Fitting a minibinder to an MPN domain

Hydrophobic side chains offer few directional bonds, so a binder must recognize them largely by shape, while finding partners for any polar groups it covers. That is the problem posed by a mostly helical site on an MPN domain-containing protein from Polyangiaceae, where alanines, leucines and valines lie near an arginine. Every structure and outcome here is predicted, and none rests on a binding measurement.

The target: MPKHRFSCSADIARIYADRLGGLVYEVMLAIALNGRNEFMAELELARGGRHGAALTVADALRPVIRAGASAFVLVHNHPSGDPMPSPEDIALTTAMKTAADLVSIPLVDHIIIGGRGGGFSSMLDLCIIL

The starting binder, 76 residues in three helices: MNFEELLEKYTGLFKELRRQLNEAKEAGDEKAKEETLDAILQTAQNMFEDFMKLYREVVSSGEKVNMVEDFPRGIS

Predicted starting complex, target first:
Amino acid sequence: MPKHRFSCSADIARIYADRLGGLVYEVMLAIALNGRNEFMAELELARGGRHGAALTVADALRPVIRAGASAFVLVHNHPSGDPMPSPEDIALTTAMKTAADLVSIPLVDHIIIGGRGGGFSSMLDLCIIL
Amino acid sequence: MNFEELLEKYTGLFKELRRQLNEAKEAGDEKAKEETLDAILQTAQNMFEDFMKLYREVVSSGEKVNMVEDFPRGIS
């Protein structure tokens, strides 16, 4: 597996669009990165429910910490095809970024996949996170 | 309480938790580090829940909420 540095949100969305874009339920993934921003591991955080109601900050961050990540990206899909973040997506992402910063494992971005041929959103590109 | 007041509340709480984590690290106290991590994660969860509760109250009152403009972008 070549070491890959993620350079933009579109690169991540392209990788996951086919796999996540066809699902009729939500899946939330964390993409763990090493100190050179290279792929380390893909961690499934939640499946089947709306992530805001079923996924806690601890449920998301503890696997990332246990993986030894230096940073991470969140990726999930909306079965509706609408890639725009919900109020719950934004609130959860903000809380996660706050906790992640305190433990020195920054959340780099949160990518939402809208469908196979649909668009995506990036909370970094939307200026929702810094 | 409004969104700005919630942000101020949690900024203070996270500032204290940052200090506690640093103290545990300097002491080499693995139990204190884990307890502080638990508190950080729980406090972040509480912040998420408080913001969602306020969001639902504001929307139910008929007010418009722009989550990008009205919601804090982060706590530093």

Each mutant is made from the template, the best design so far, and is compared with it. Mutations are always in the binder.

The first mutant has lysine in place of Leu37, arginine in place of Ile40 and isoleucine in place of Met67. The original residues touch, respectively, the target's Ile65, its Ala99 and Leu102, and its Pro87 and Ile90. If these are engineered in, the target is predicted to find the binder a far looser partner. No reliable pose emerges, perhaps because charges now face hydrophobic surface.

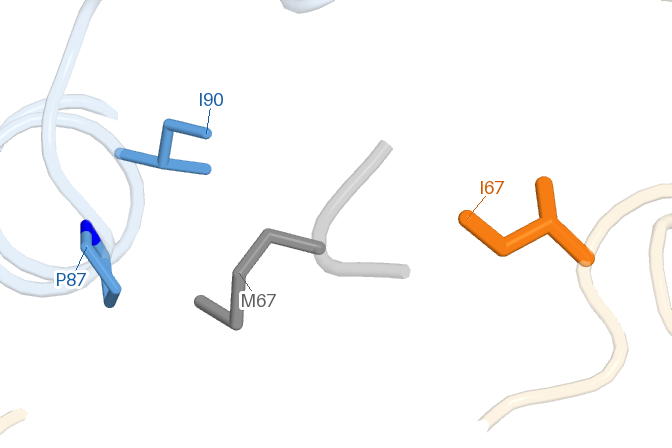
Isoleucine in place of Met67, overlaid on the earlier pose near target Pro87 and Ile90, with the old side chain gray, the new one orange and target residues blue. Here and below, any dashes link polar atoms that lie close in one sampled model; the text follows the consensus of the predictions, so the two can differ.

Next, isoleucine replaces Leu41, Ala44 and Met52. Leu41 rests on target Ala58, Leu61 and Arg62, Ala44 on target Val57 and Ala95, and Met52 on target Pro87, Glu88 and Ala91. This mutant may well bind far less tightly, the prediction suggests. Its placement is uncertain; branching near the backbone may crowd a close fit.

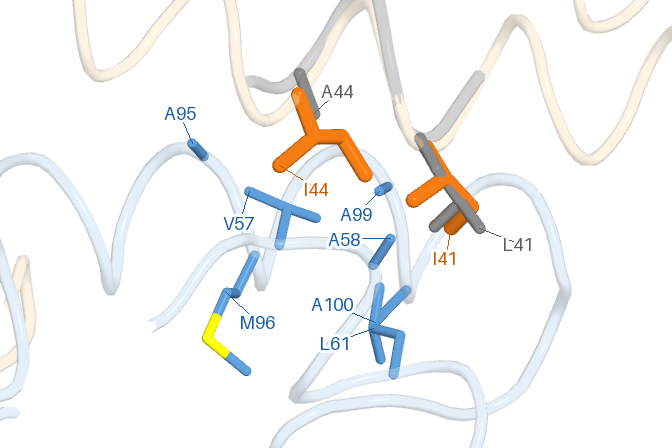
Isoleucines in place of Leu41 and Ala44, overlaid on the earlier pose near target Val57, Ala58, Leu61 and Ala95.

Now tryptophan replaces Leu21, which grazes target Leu102; leucine replaces Lys33, which has no steady contact; and methionine replaces Ile75, which touches target Thr98. With these, the binder appears in the model to bind more tightly, and all three enter the template. Trp21 covers target Leu102 and Val103 and hydrogen-bonds to the Leu102 backbone. That is the likeliest cause, though not isolated, since Leu33 and Met75 add no contacts.

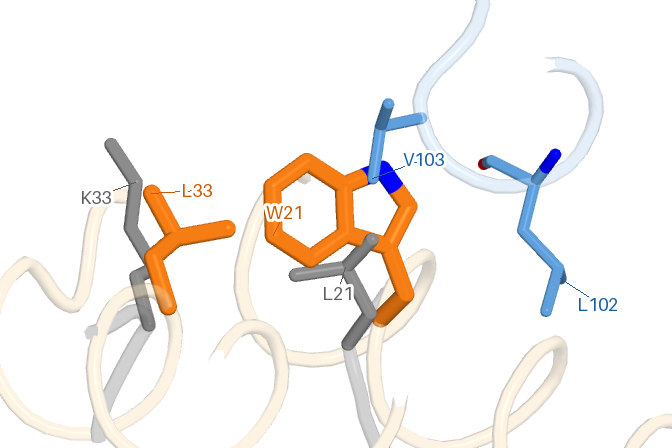
Tryptophan in place of Leu21 and leucine in place of Lys33, with target Leu102 and Val103.

Another mutant has serine in place of Arg18, which touches target Leu102, leucine in place of the noncontacting Lys25, and alanine in place of Gly74, which brushes target Thr94 and Thr98. Against the template, it shows essentially no change in predicted affinity. Ser18 still reaches Leu102, so arginine's length seems unnecessary, while Leu25 and Ala74 make no lasting contact.

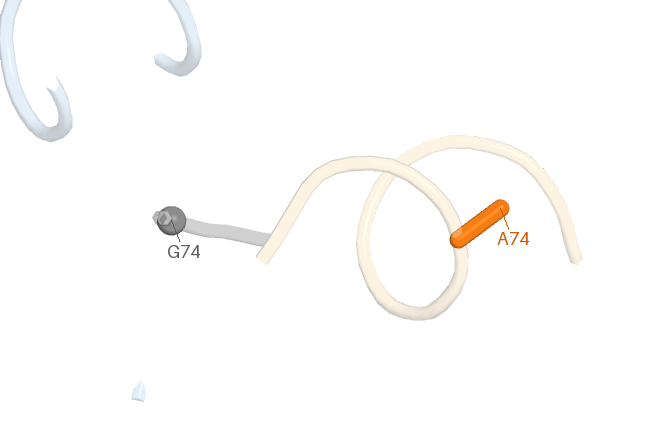
Alanine in place of Gly74, with the old binder overlaid on the new pose and no target residue close enough to draw.

Serine in place of Arg18 returns, with isoleucine for Thr11 and glutamate for Ser61, both off the interface. The target is expected to find this a largely unchanged partner. Ser18 again meets target Leu102, and the others stay out of contact.

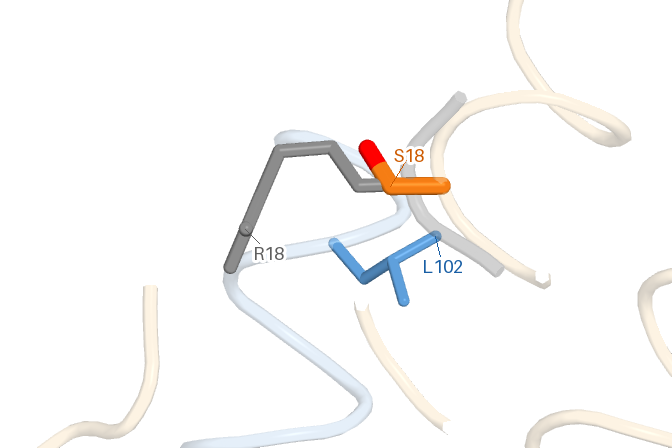
Serine in place of Arg18, beside target Leu102.

Tyrosine then replaces Phe14, which lies on target Thr98 and Leu102; tryptophan replaces Glu34, which forms a salt bridge with target Arg62; and arginine replaces the noncontacting Ser76. This mutant is modelled as binding less tightly. Tyr14 keeps its partners, but Trp34 only skims Arg62, and binder Met47 leaves target Thr98. The missing charge pair or the added hydroxyl could be responsible.

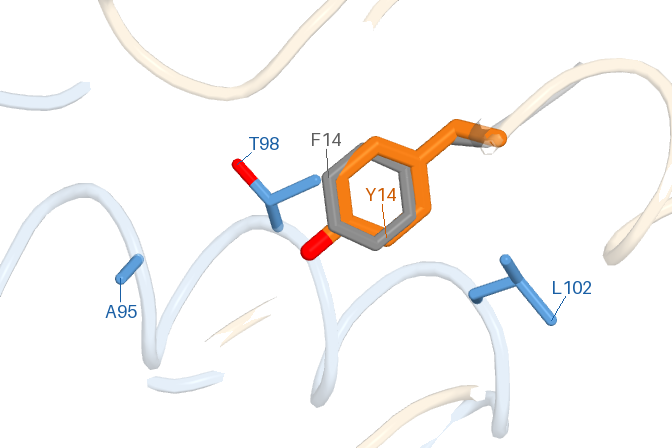
Tyrosine in place of Phe14, with target Ala95, Thr98 and Leu102.

Consider lysine in place of Arg18, phenylalanine in place of Leu41 and glutamate in place of Met67, positions facing target Leu102, Leu61 and Pro87, respectively. The binder appears to bind about as tightly in the prediction. Lys18 and Phe41 preserve the old contacts, while Glu67 loses hold and binder Met47 leaves target Thr98. Position 41 apparently has room for a ring, and Met67 seems dispensable.

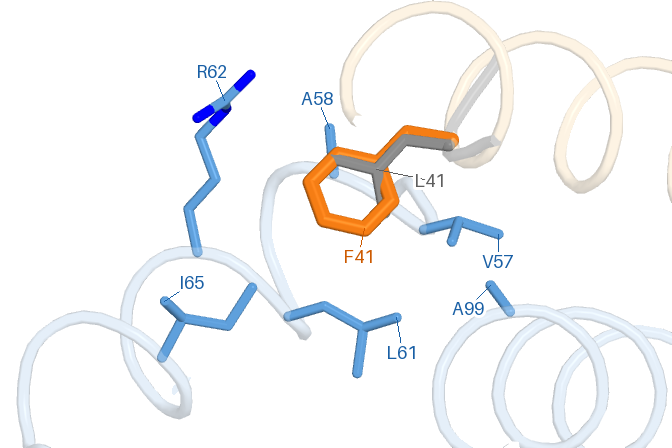
Phenylalanine in place of Leu41, with target Ala58, Leu61 and Arg62.

Now glutamate replaces both Arg18, beside target Leu102, and Asp38, salt-bridged to target Arg62, while tyrosine replaces Phe48, on target Ala91 and Leu92. Computed affinity shows no real change. Glu18 and Tyr48 keep their partners, but Glu38 hardly reaches Arg62. That bridge may be expendable while binder Glu34 supplies another.

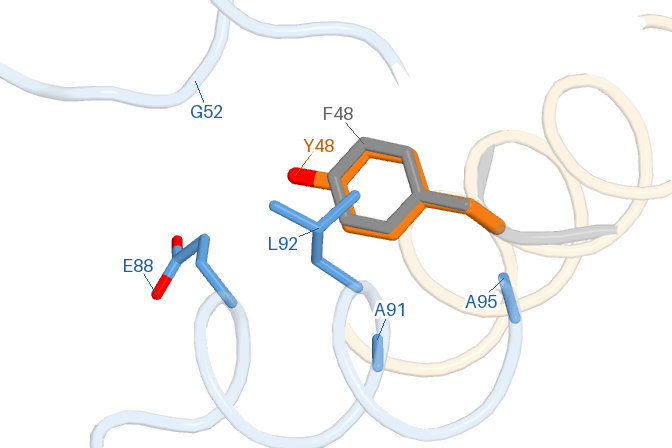
Tyrosine in place of Phe48, with target Glu88, Ala91 and Leu92.

Serine for Arg18, by target Leu102, and alanine for Gly74, near target Thr94 and Thr98, are next combined with glutamate in place of the noncontacting Asp70. The target is predicted to find this a tighter partner, and it becomes the template. No mutation adds a contact itself. Instead, binder Val68 settles on target Pro87 and Ile90, and binder Pro72 on Ile90, while binder Met52 and Met67 release Pro87. Alanine and glutamate favor helices more than the residues they replace, so the third helix may sit better. Glu70 is the novelty here, but is never tested alone.

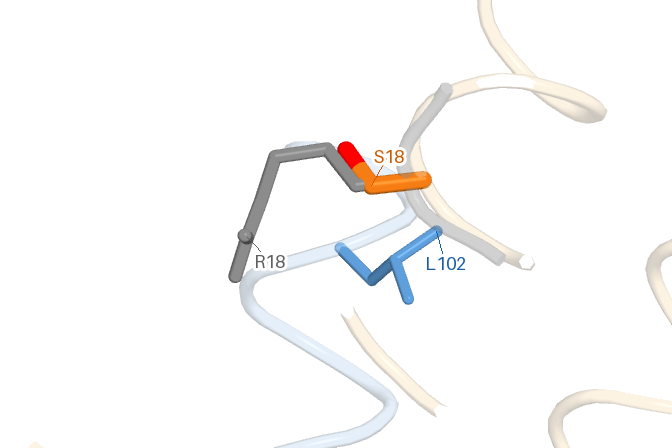
Serine in place of Arg18, with target Leu102.

On this template, arginine replaces Leu37, tyrosine replaces Val68 and lysine replaces Arg73, which touch target Ile65, Pro87 with Ile90, and Leu130, respectively. This mutant may well bind far more weakly, by computation. Tyr68 shifts to target Pro85, Ile90 and Ile128, and Lys73 loses contact. Arg37 stays on Ile65, but binder Glu34 parts from target Arg62, perhaps upset by the new positive charge.

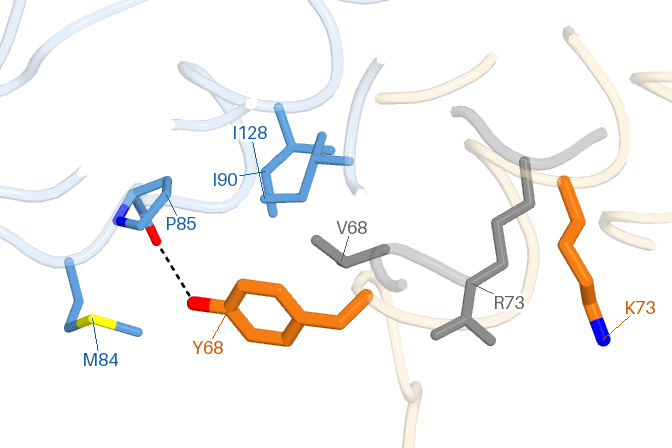
Tyrosine in place of Val68 and lysine in place of Arg73 near target Pro85, Ile90 and Ile128, with the old binder overlaid on the new pose.

Next come glutamine in place of Ser18, by target Leu102, phenylalanine in place of Leu37, on target Ile65, and asparagine in place of Phe71, on target Ala91 and Thr94. The modelled binder appears to bind far less tightly. Gln18 keeps its contact and Phe37 spreads to target Arg62 and Val103, but the binder's Glu34 bridge breaks and Asn71 disengages. Wider contact at one position may not repay losses elsewhere.

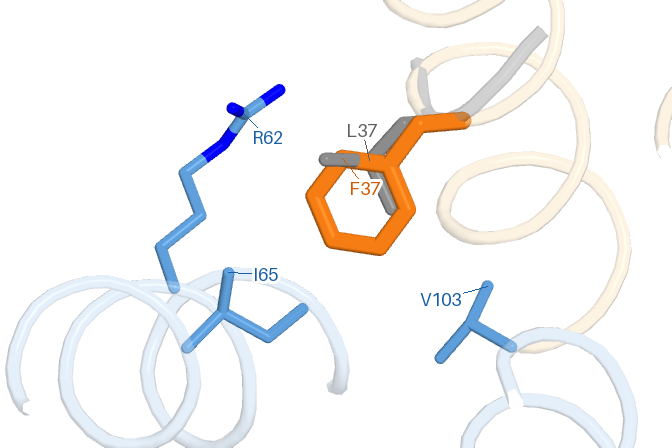
Phenylalanine in place of Leu37, with target Arg62, Ile65 and Val103.

Leucine now replaces Phe14 and phenylalanine replaces Trp21, both on target Leu102. Isoleucine replaces Gln45, which touches target Thr56 and hydrogen-bonds to the Val57 backbone. The mutant shows a large loss of predicted affinity. Leu14 keeps its partners, Phe21 holds only target Val103, and Ile45 meets target Ala54 and Val57. Isoleucine cannot supply glutamine's hydrogen bond, a plausible part of the cost.

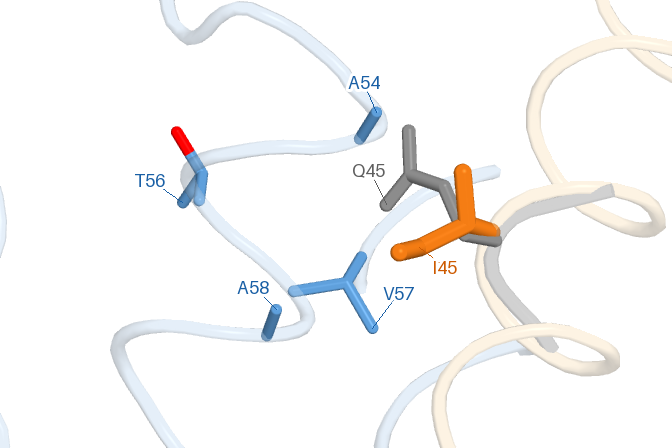
Isoleucine in place of Gln45, with target Ala54, Thr56 and Val57.

Another mutant has tryptophan in place of Phe14, on target Thr98 and Leu102, with asparagine for Asp38 and valine for Leu41, both touching target Arg62. The target is expected to find it a looser partner. Trp14 adds target Ala99, Asn38 trades the salt bridge for a hydrogen bond, and Val41 contacts only target Val57 and Ala58. Valine may be too short to reach target Leu61.

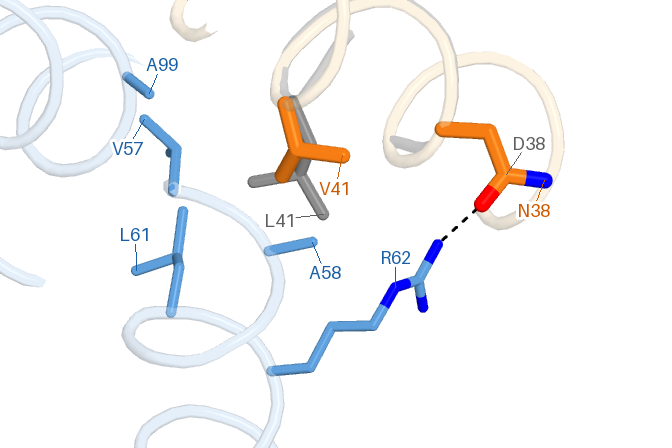
Valine in place of Leu41 and asparagine in place of Asp38, with target Val57, Ala58, Leu61 and Arg62.

Serine then replaces Phe14 and Met47, which flank target Thr98, and tryptophan replaces Leu37, on target Ile65. This mutant is modelled as binding far less tightly. No dependable pose is found, possibly because the serines strip away hydrophobic cover.

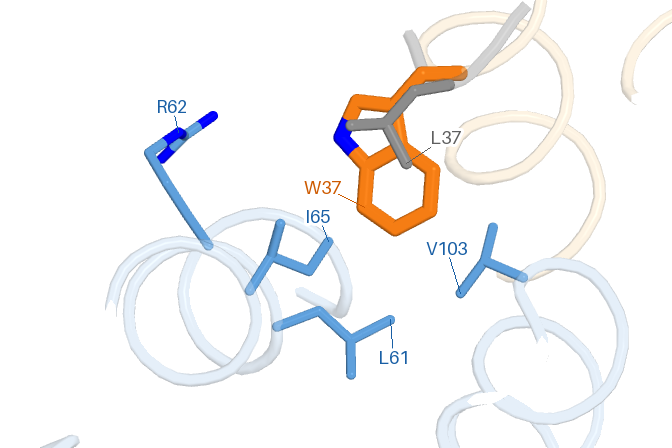
Tryptophan in place of Leu37, with target Leu61, Arg62, Ile65 and Val103.

Phenylalanine next replaces both Ile40, on target Ala99 and Leu102, and Met47, on target Ala95 and Thr98, while leucine replaces Met52, by target Glu88. With these, binding appears far weaker in the prediction. The binder cannot be placed with confidence; rigid rings may be too bulky against this target helix.

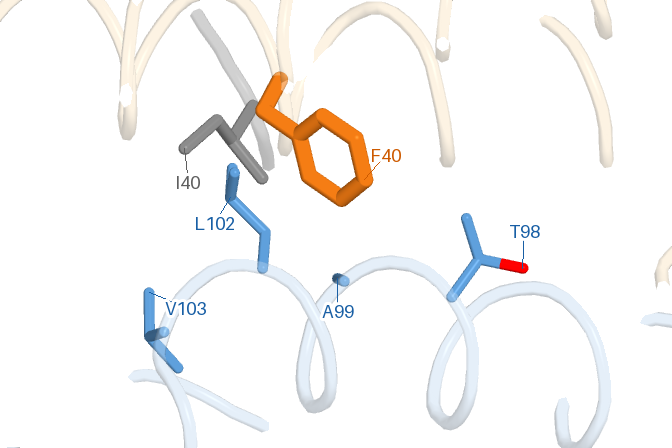
Phenylalanine in place of Ile40, with target Thr98, Ala99, Leu102 and Val103.

Now leucine returns in place of Trp21, which covers target Leu102 and Val103, with proline for Val59 and tyrosine for Asn66, neither in steady contact. Computed affinity falls sharply. The pose moves, Leu21 only grazes its partners, and Tyr66 brushes target Ile128. Pro59 stays off the target but may distort the second helix, so the lost ring is not the only suspect.

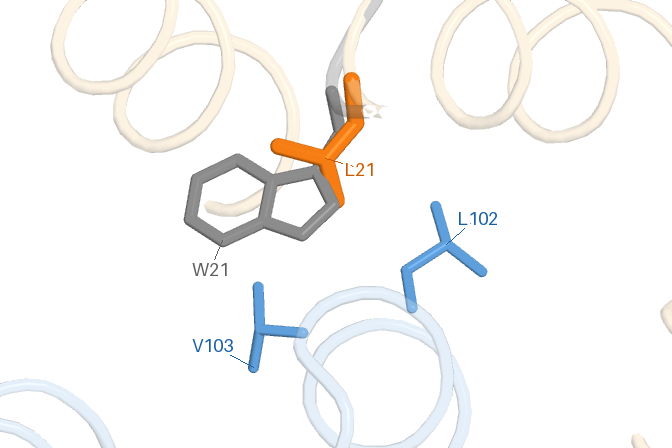
Leucine in place of Trp21, with target Leu102 and Val103.

Take tyrosine in place of Leu37, glutamate in place of Leu41 and tryptophan in place of Phe71, positions facing target Ile65, Leu61 and Ala91, respectively. The target is predicted to find this a far looser partner. Tyr37 adds target Val103, and Trp71 trades Ala91 for target Ile90. Glu41 pairs with target Arg62, but abandons Leu61, and binder Glu34 loses its bridge. The new charge pair seems poor compensation for hydrophobic packing.

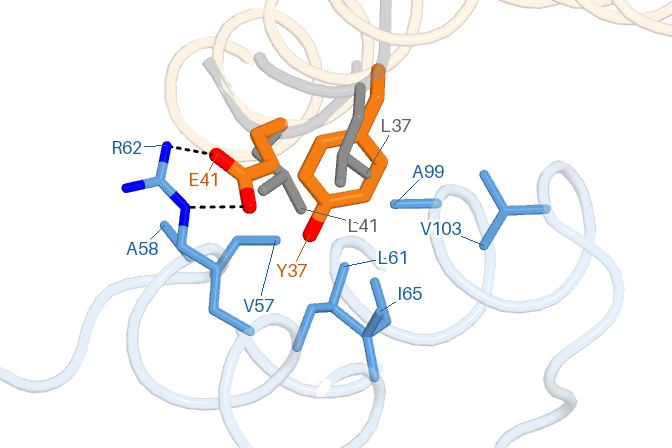
Glutamate in place of Leu41 and tyrosine in place of Leu37, with target Leu61, Arg62, Ile65 and Val103.

Isoleucine then replaces Phe14 and arginine replaces Ile40, both on target Leu102, while glutamate replaces Phe51, on target Ala91. This mutant may well bind far less tightly, the model suggests. It has no trustworthy pose, and burying charges is again a likely difficulty.

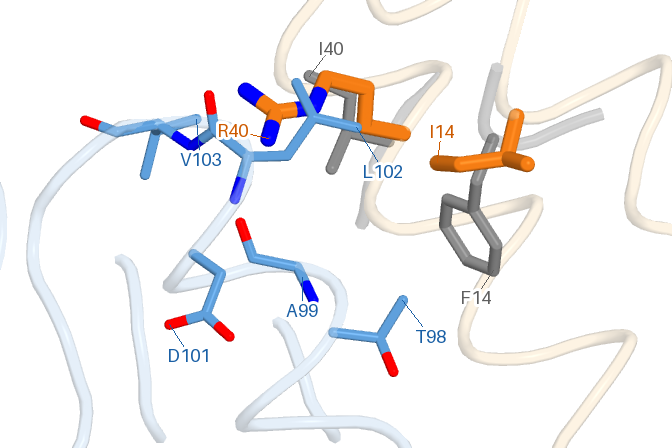
Arginine in place of Ile40 and isoleucine in place of Phe14, overlaid on the earlier pose near target Thr98, Ala99 and Leu102.

Glycine now replaces Ser18, by target Leu102, and leucine replaces both the noncontacting Lys25 and Phe71, on target Ala91 and Thr94. The modelled binder appears to bind less tightly. Gly18 scarcely meets Leu102, binder Trp21 slips off it, and Leu71 keeps only Ala91. Glycine may loosen the first helix, while leucine covers less than the ring does.

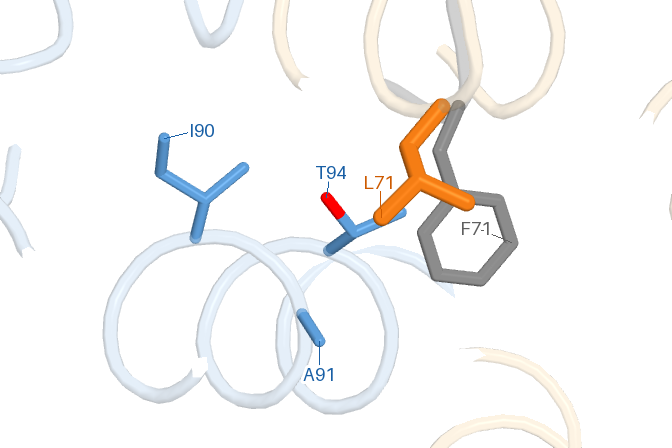
Leucine in place of Phe71, with target Ile90, Ala91 and Thr94.

The best design overall carries Ser18, Trp21, Leu33, Glu70, Ala74 and Met75. It is predicted to bind far better than the starting binder, with a confidently modelled interface.

Its sequence: MNFEELLEKYTGLFKELSRQWNEAKEAGDEKALEETLDAILQTAQNMFEDFMKLYREVVSSGEKVNMVEEFPRAMS

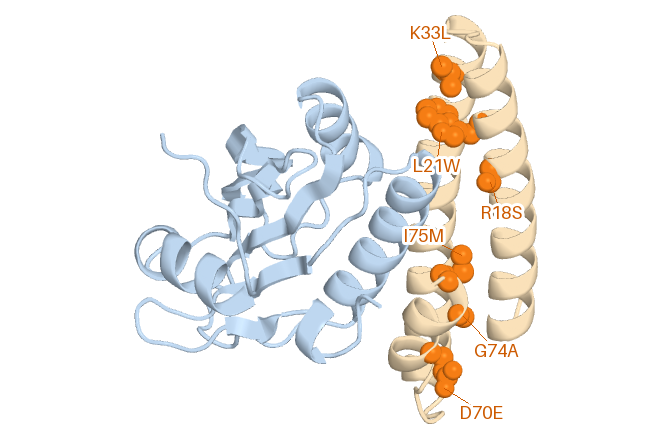
The whole final complex, with the target pale blue, the binder pale orange and side chains that differ from the start as orange spheres.

The predictions favor closely fitted hydrophobic cover, though grouped mutations leave each position's share uncertain. The binder's second helix carries most of the interface: Leu37 on target Ile65, Ile40 on target Ala99 and Leu102, Leu41 or phenylalanine on target Leu61, a small Ala44 on target Val57 and Ala95, flexible Met47 on target Ala95 and Thr98, and rings at 48 and 51 over target Ala91. Binder Phe14 and Trp21 enclose target Leu102, while Val68, Phe71 and Pro72 cover the target from Pro87 to Thr94.

The favored polar partners are binder Gln45 for the target's Val57 backbone and acidic residues at 34 and 38 for target Arg62. Binder position 18 accepts serine, lysine or glutamate. The predictions discourage charges at binder positions 37, 40, 41 and 51, rings at 37, 40 and 47, smaller side chains at 14, 21, 41 and 71, and proline within the second helix.